# Edits to a minibinder for a sterol-binding domain

The target is a sterol-binding domain-containing protein from Bacillaceae: MTSAIENYTIQEISKKTATLMNEQPGPIKELGITYQFTIIDEDYAFQMHFDHGVVTVHEELSYEPACTLFLSGKSFKKLLIGQLNGTAAYMMGKLKVNGSLVHAIKMEGLLRQYELGRYFEK

The starting binder has 64 residues: SEKERAEATVKLYLKLAKELAEAGAPIALDLLIRNFVETVEDAGFSPEYDKLFKDAYNEMKSLQ

A model of the two together, with the target as the first chain:
């Protein structure tokens, strides 16, 4: 089953991901954290703010993020659908992290738990 | 060098595994261990490093 996530903008992906997580809030019930994703080749950044079972997306970057991931749009799409080995990407310089790498690995695991690739087929 | 790359890989993964265990993050720890295996397999290290990687793998598994 091959995802067509490349047909989506980063903005569309972030909104759809938040919607899906809010519809299935089990894995985010214990989260109280803000992540930032800075898409280095598209002049775009957004935050995912998690508050105990609810996630909201913020393009104004109003929160102090615990973890900021800097990556290309292509790498972000791979990360989102569970096709990026995040620690390997970090070692290769394809992913930069401001904040805790522990939080970055937790985000990678969270995204894989949702199996999001099937929601971007068309 | 190949030796330095092998040792740096093990050092980073062991450090992160210990931090994830201390943080009570078993899902993330399991993912890290699986990513370690993938990283080592993709890198194609000489067989002389097999024991180094096996020992690191076992150490990370012991944290689960």
């Amino acid at each position: 089953m091959t995802s067509a996530i490349e047909n989506y903008t980063i903005q569309e992906i972030s909104k759809k991901t938040a919607t899906l997580m809010n519809e299935q809030p089990g894995p985010i019930k214990e989260l109280g954290i803000t992540y930032q994703f800075t898409i280095i080749d598209e002049d775009y950044a957004f935050q995912m703010h998690f508050d105990h079972g609810v996630v909201t997306v913020h393009e104004e970057l109003s929160y102090e993020p615990a973890c900021t991931l800097f990556l290309s749009g292509k790498s972000f799409k791979k990360l989102l659908i569970g096709q990026l080995n995040g620690t390997a990407a970090y070692m290769m310089g394809k992913l930069k992290v401001n904040g805790s790498l522990v939080h970055a690995i937790k985000m990678e695991g969270l995204l894989r738990q949702y199996e999001l690739g099937r929601y971007f087929e068309k | 060098s190949e030796k330095e790359r092998a040792e740096a890989t093990v050092k980073l993964y062991l450090k992160l595994a210990k931090e994830l265990a201390e943080a009570g993050a078993p899902i993330a720890l399991d993912l890290l261990i699986r990513n370690f295996v993938e990283t080592v397999e993709d890198a194609g290290f000489s067989p002389e490093y097999d024991k180094l990687f096996k020992d690191a793998y076992n150490e990370m598994k012991s944290l689960q």

The site is a mostly helical surface of the target, with a nonpolar patch (Tyr90, Met91, Leu101, Val102, Ile105) bordered by polar residues (Asn85, Thr87, Lys106, Glu108, Arg112). The binder's first helix lies on the patch, and its second reaches the polar border. All structures and outcomes here come from computer predictions, not from measurements. Each design is compared with its parent, the best design up to that point.

1. What happens when the binder's Tyr13 goes to His in the first helix and Asn35 to Gln in the second? The pair is predicted to be helpful. Tyr13 only rests against the target's Thr87, whereas His13 also hydrogen-bonds to it and touches Met91. Gln35 keeps the backbone hydrogen bond to the target's Asn85 and trades a bond with Glu108 for one with the backbone of Gly86. The binder's Leu12 loses contact with Thr87. This comparison cannot divide the credit, and both edits are carried forward.

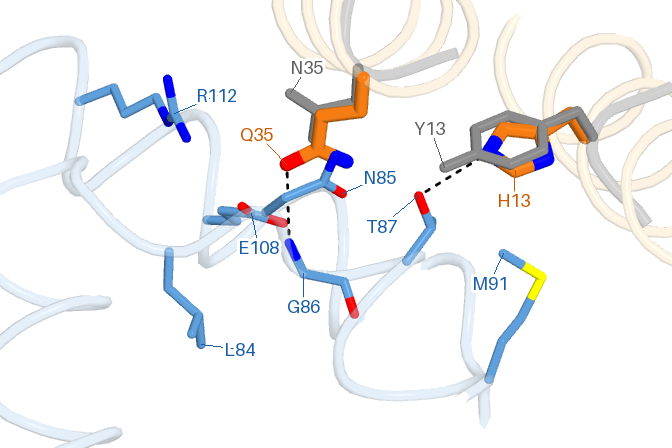
Tyr13 to His and Asn35 to Gln near the target's Asn85, Gly86, Thr87, Met91 and Glu108, with old side chains gray, new ones orange and target residues blue. In every panel, a dashed line is a polar contact in that particular model; the discussion ignores those that don't recur across predictions.

2. How does the binder fare with Gln35 to Met and Glu38 to Val, both in the second helix? Together they are predicted to be very harmful. In the parent, both positions hydrogen-bond to the target's Asn85, and Gln35 also bonds to Gly86. The variant has no reliable modelled placement, so its contacts are unknown. Two nonpolar side chains may suit this polar edge poorly, but neither can be singled out.

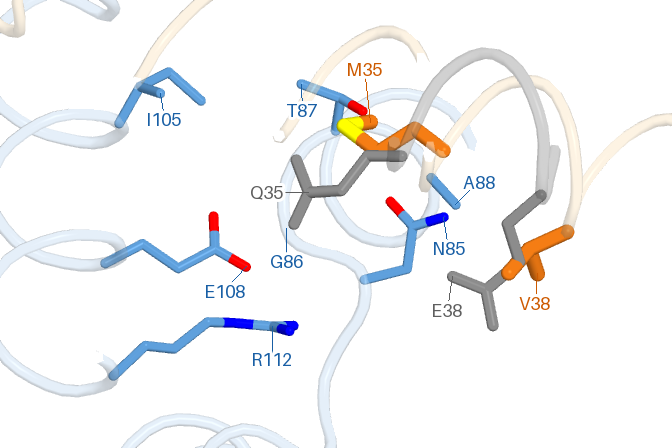
Gln35 to Met and Glu38 to Val, overlaid on the parent's pose near the target's Asn85, Gly86 and Glu108.

3. What does Thr39 to Arg do, further along the second helix? It is predicted to be harmful. Thr39 hydrogen-bonds to the target's Asn85, while Arg39 lies against Ala88 instead. The short threonine probably holds its hydroxyl at a useful distance, and alanine's methyl group offers nothing to arginine's charge.

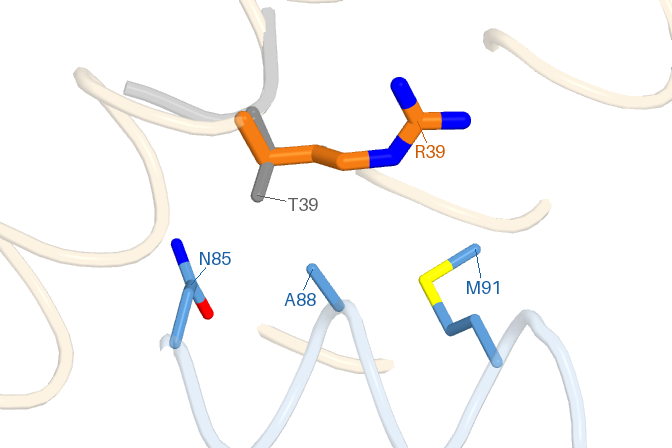
Thr39 to Arg beside the target's Asn85 and Ala88.

4. What comes of Gln35 to Asn, which restores the starting residue? The edit is predicted to be harmless, with no clear gain, so the parent keeps Gln35. Asn35 retains the contacts with the target's Asn85 and bonds to Glu108 in place of Gly86. The binder's Ala25 and Ile27 lose contact with the target's Lys106 and Gln113, respectively. Either amide seems to serve here, which points to His13 as the main source of the first design's gain.

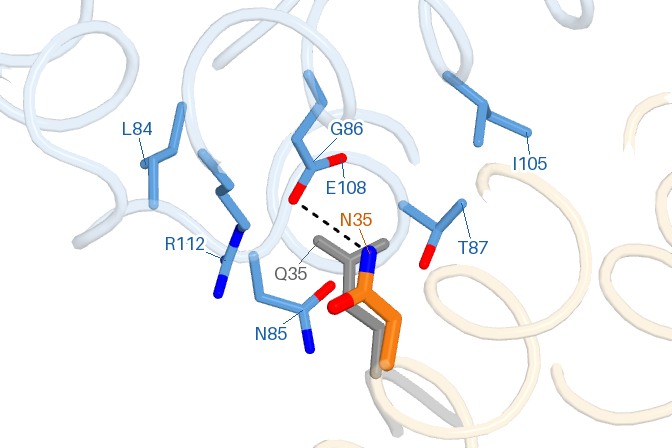
Gln35 to Asn among the target's Asn85, Gly86 and Glu108.

5. What is the effect of Leu12 to Tyr in the first helix, with Ala25 to Val in the loop between the helices? This combination is predicted to be very harmful. Tyr12 adds the target's Thr87 and Leu101 to leucine's partners, Tyr90 and Met91, and Val25 touches Lys106 as alanine does. However, the binder's His13 stops packing against Thr87, Glu19 leaves the target's Val102, and Ile27 leaves Gln113. Added bulk at either position may shift the binder, or the tyrosine hydroxyl may be poorly accommodated.

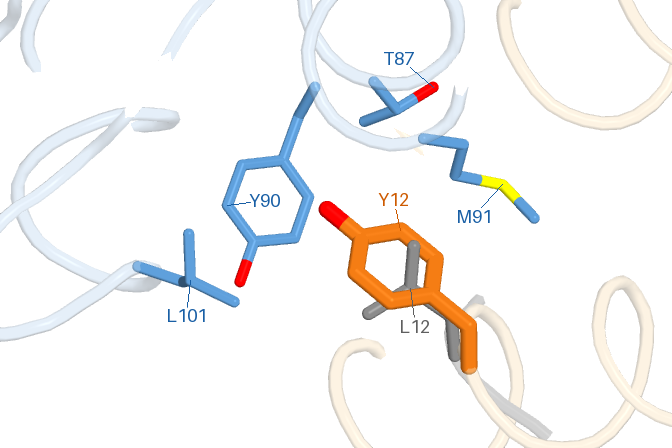
Leu12 to Tyr near the target's Thr87, Tyr90, Met91 and Leu101.

6. How does Thr9 to Ile, early in the first helix, affect the design? The prediction is that it is helpful, and Ile9 passes into the parent. Both residues lie against the target's Met91, so the gain involves no new partner. Isoleucine has threonine's branched shape without the hydroxyl, and its larger nonpolar surface probably suits methionine better.

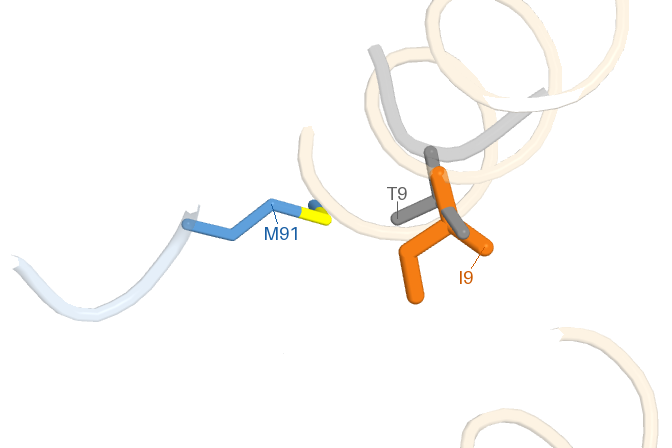
Thr9 to Ile beside the target's Met91.

7. What follows from Ile9 to Glu together with Glu38 to Arg? The two are predicted to be very harmful. In the parent, Ile9 touches the target's Met91 and Glu38 bonds to Asn85, but the variant cannot be placed on the target with confidence. A charge next to methionine is a plausible cause, although the charge reversal at position 38 could matter as much.

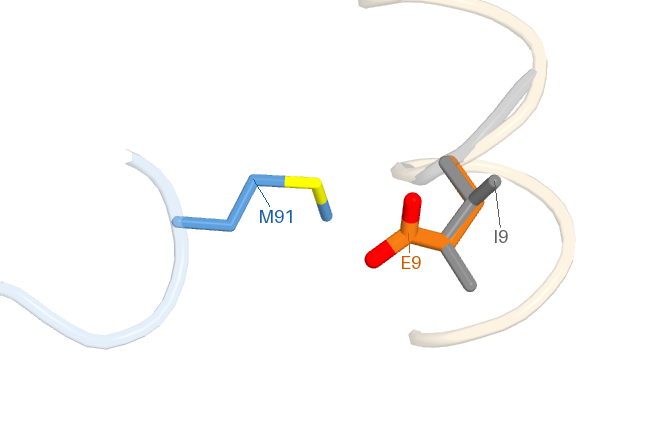
Ile9 to Glu, overlaid on the parent's pose beside the target's Met91.

8. What happens with Leu32 to Gln in the second helix? This single edit is predicted to be very harmful. Leu32 only grazes the target's Thr87 and Ile105. Gln32 forms a hydrogen bond to Thr87, while the binder's His13 loses its own bond to that residue. The new amide may displace the histidine, and leucine may also support the packing between the binder's helices. A new hydrogen bond need not be a net gain.

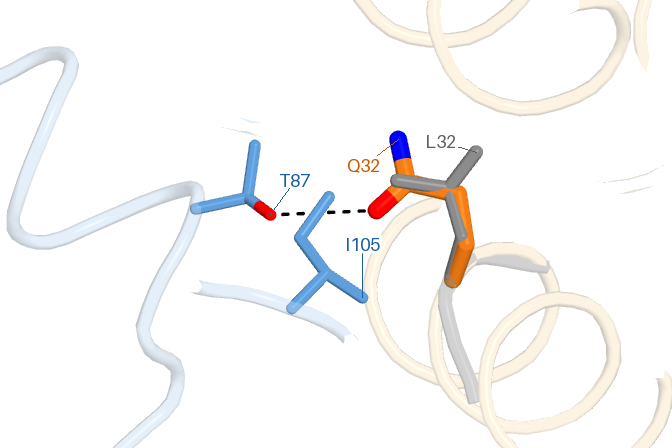
Leu32 to Gln near the target's Thr87 and Ile105.

9. What does Leu16 to Ala do in the middle of the first helix? It is predicted to be very harmful. Leu16 sits against the target's Leu101 and Ile105, whereas alanine hardly reaches Ile105. The binder's Leu12 picks up Leu101 and its Leu20 picks up Lys106, but these contacts do not compensate. The short side chain probably leaves a gap in the nonpolar center of the interface.

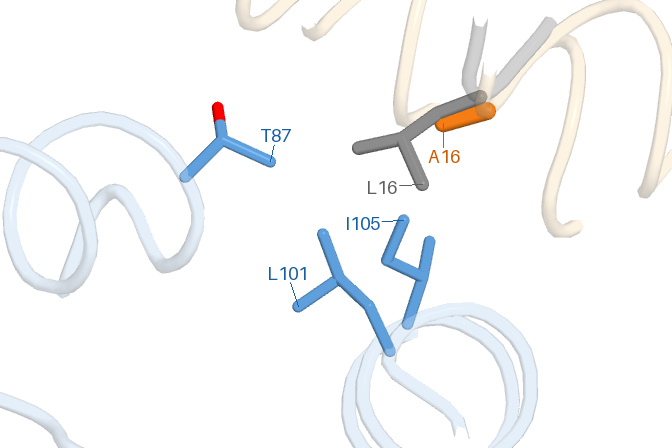
Leu16 to Ala near the target's Leu101 and Ile105.

10. How does the design respond to Leu12 to Glu and Ala28 to Leu, one in each helix? These edits are predicted to be very harmful. The parent's Leu12 rests on the target's Tyr90 and Met91, and its Ala28 on Ile105 and Lys106. No dependable pose emerges for the variant. Glutamate would bring a charge to a nonpolar patch, and leucine may crowd a space that fits alanine, so either could be responsible.

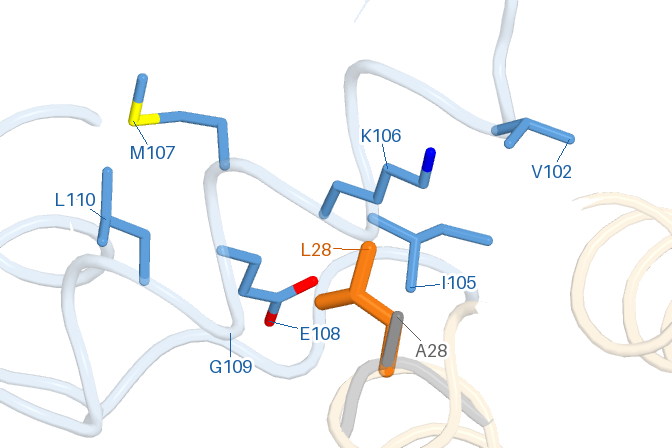
Ala28 to Leu, overlaid on the parent's pose near the target's Ile105, Lys106 and Gly109.

11. What is the result of Leu32 to Phe? Phenylalanine here is predicted to be very harmful. It makes fuller contact than leucine with the target's Thr87 and Ile105, and the binder's Arg34 no longer sits near the like charge of the target's Arg112. Both changes look favorable, but His13 again loses its hydrogen bond to Thr87. A polar and an aromatic replacement share this loss, suggesting that Leu32 matters partly by leaving the histidine undisturbed.

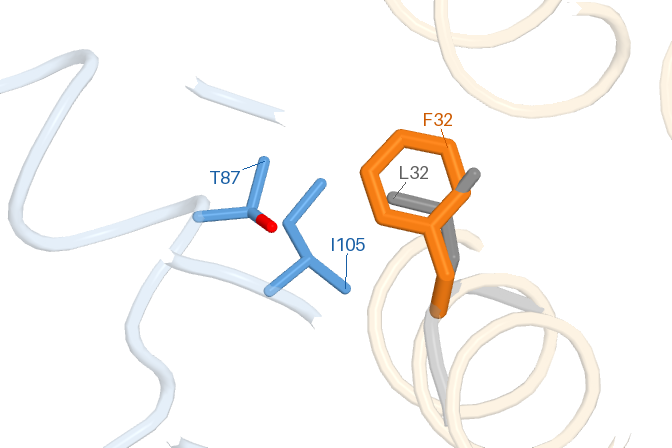
Leu32 to Phe near the target's Thr87 and Ile105.

12. What about Glu38 to Ser on its own? It is predicted to be harmless, scarcely changing the outcome, and the parent keeps Glu38. Serine gives up glutamate's hydrogen bond to the target's Asn85 and only brushes that residue. The bond therefore appears dispensable, and its loss alone is unlikely to explain designs 2 and 7, though valine or arginine could bring problems of their own.

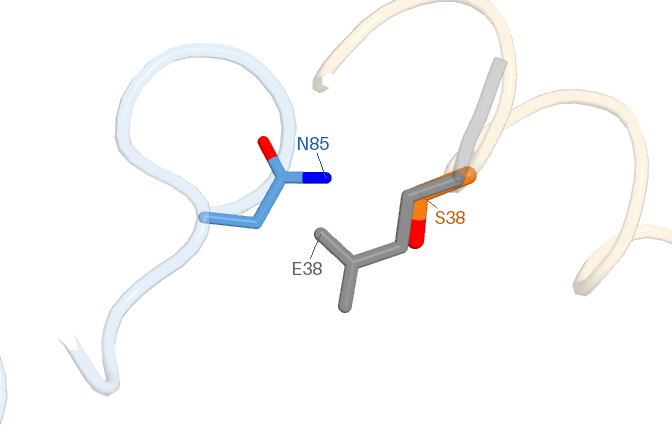
Glu38 to Ser beside the target's Asn85.

13. How does Ile9 to Met compare? The swap is predicted to be harmless and essentially neutral, so Ile9 stays. The binder's Met9 lies against the target's Met91 just as isoleucine does. This position seems to favor a fairly large nonpolar side chain without demanding one shape.

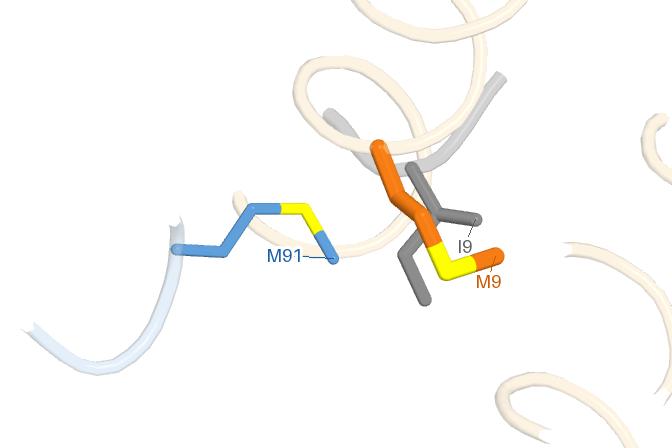
Ile9 to Met beside the target's Met91.

14. What does Leu12 to Phe do in the first helix? This edit is predicted to be helpful and is carried forward. Phe12 keeps leucine's contacts with the target's Tyr90 and Met91 and extends to Thr87 and Leu101, while the binder's Glu19 eases away from Val102. The broad ring probably covers the nonpolar patch more fully. Tyr12 reaches the same residues in design 5, so ring size is an unlikely culprit there, leaving the hydroxyl or Val25 as the main suspects.

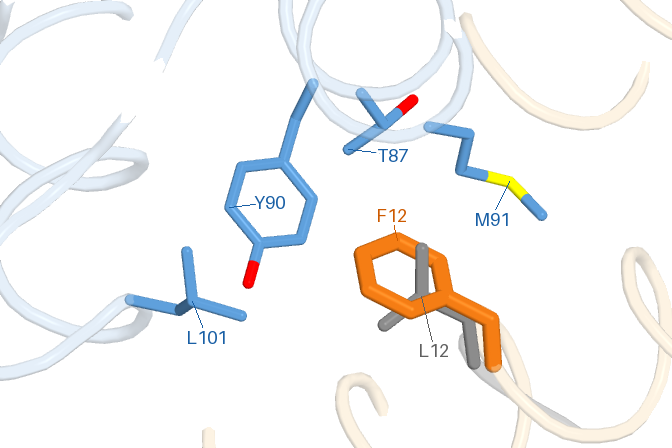
Leu12 to Phe among the target's Thr87, Tyr90, Met91 and Leu101.

15. What happens with Glu19 to Ile in the first helix and Leu31 to Trp in the second? The pairing is predicted to be very harmful. Ile19 settles against the target's Val102, which glutamate only skims. Trp31 keeps leucine's contact with the target's Arg112 but exchanges Glu108 for Gly109. The binder's Ala25 leaves Lys106, and its Gln35 swaps a hydrogen bond with Thr87, present in this parent, for one with the Gly86 backbone. The large indole may shift the second helix, but the two edits cannot be separated.

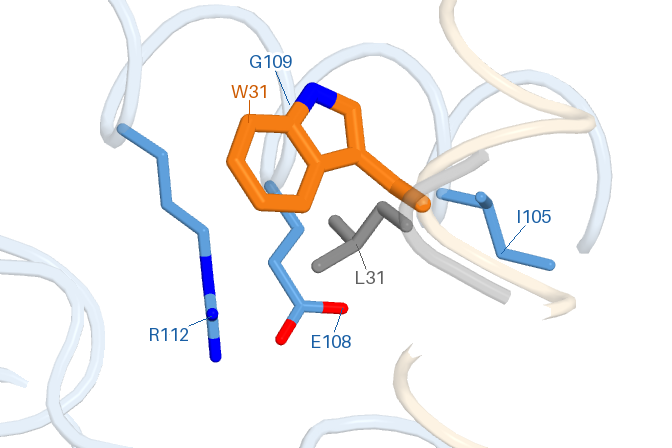
Leu31 to Trp near the target's Glu108, Gly109 and Arg112.

16. How does the binder fare with Leu20 to Ala and Gln35 to Ala, one in each helix? The two edits are predicted to be very harmful. Leu20 lies on the target's Val102 and Ile105, while alanine makes only faint contact with Val102. Ala35 retains the backbone bond to the target's Asn85 but loses glutamine's packing there and its hydrogen bonds to Thr87 and Glu108. New contacts from the binder's His13 to Thr87 and from Leu32 to Ile105 do not make up for this. Lost nonpolar packing, lost hydrogen bonds or both may account for the decline.

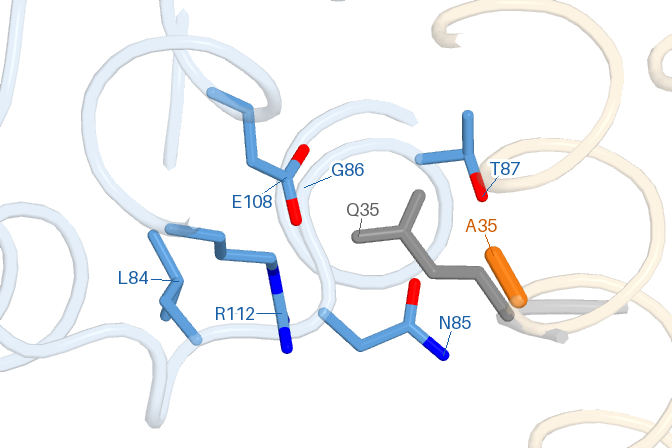
Gln35 to Ala near the target's Asn85, Thr87 and Glu108.

The best design overall is design 14, which carries Thr9 to Ile, Leu12 to Phe, Tyr13 to His and Asn35 to Gln. It is predicted to be far better than the start, and its interface is modelled with confidence.

Its sequence is: SEKERAEAIVKFHLKLAKELAEAGAPIALDLLIRQFVETVEDAGFSPEYDKLFKDAYNEMKSLQ

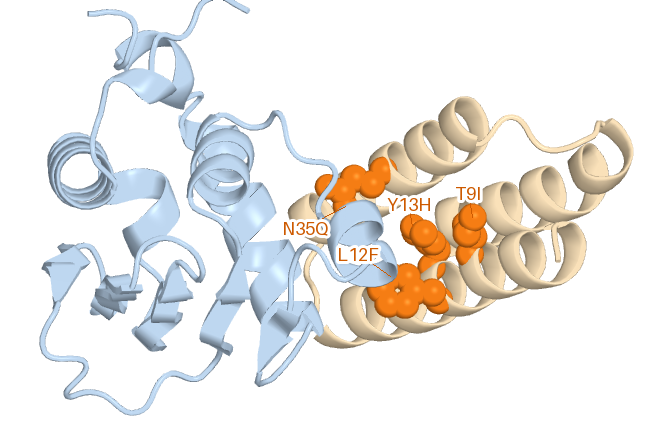
The whole final complex, with the target pale blue, the binder pale orange and the side chains that differ from the start as orange spheres.

Against this target, the predictions favor a nonpolar face on the binder's first helix: Ile or Met at position 9 against the target's Met91, Phe12 across Tyr90, Met91 and Leu101, and Leu16 against Leu101 and Ile105. Leu20 extends this face to Val102 and Ile105, though it is changed only as part of a pair. At the polar border they favor His13 bonded to the target's Thr87, an amide at position 35 near Asn85 and Glu108, and Thr39 bonded to Asn85. Position 38 tolerates serine.

The predictions argue against shrinking the binder's Leu16, placing Arg at position 39, or replacing Leu32 with side chains that disturb His13. Paired edits give weaker grounds for avoiding charges at positions 9 and 12, removal of the amide at 35, and extra bulk at Ala25, Ala28 or Leu31. Added contacts seem most useful when they leave the hydrogen bonds around the target's Thr87 and Asn85 in place.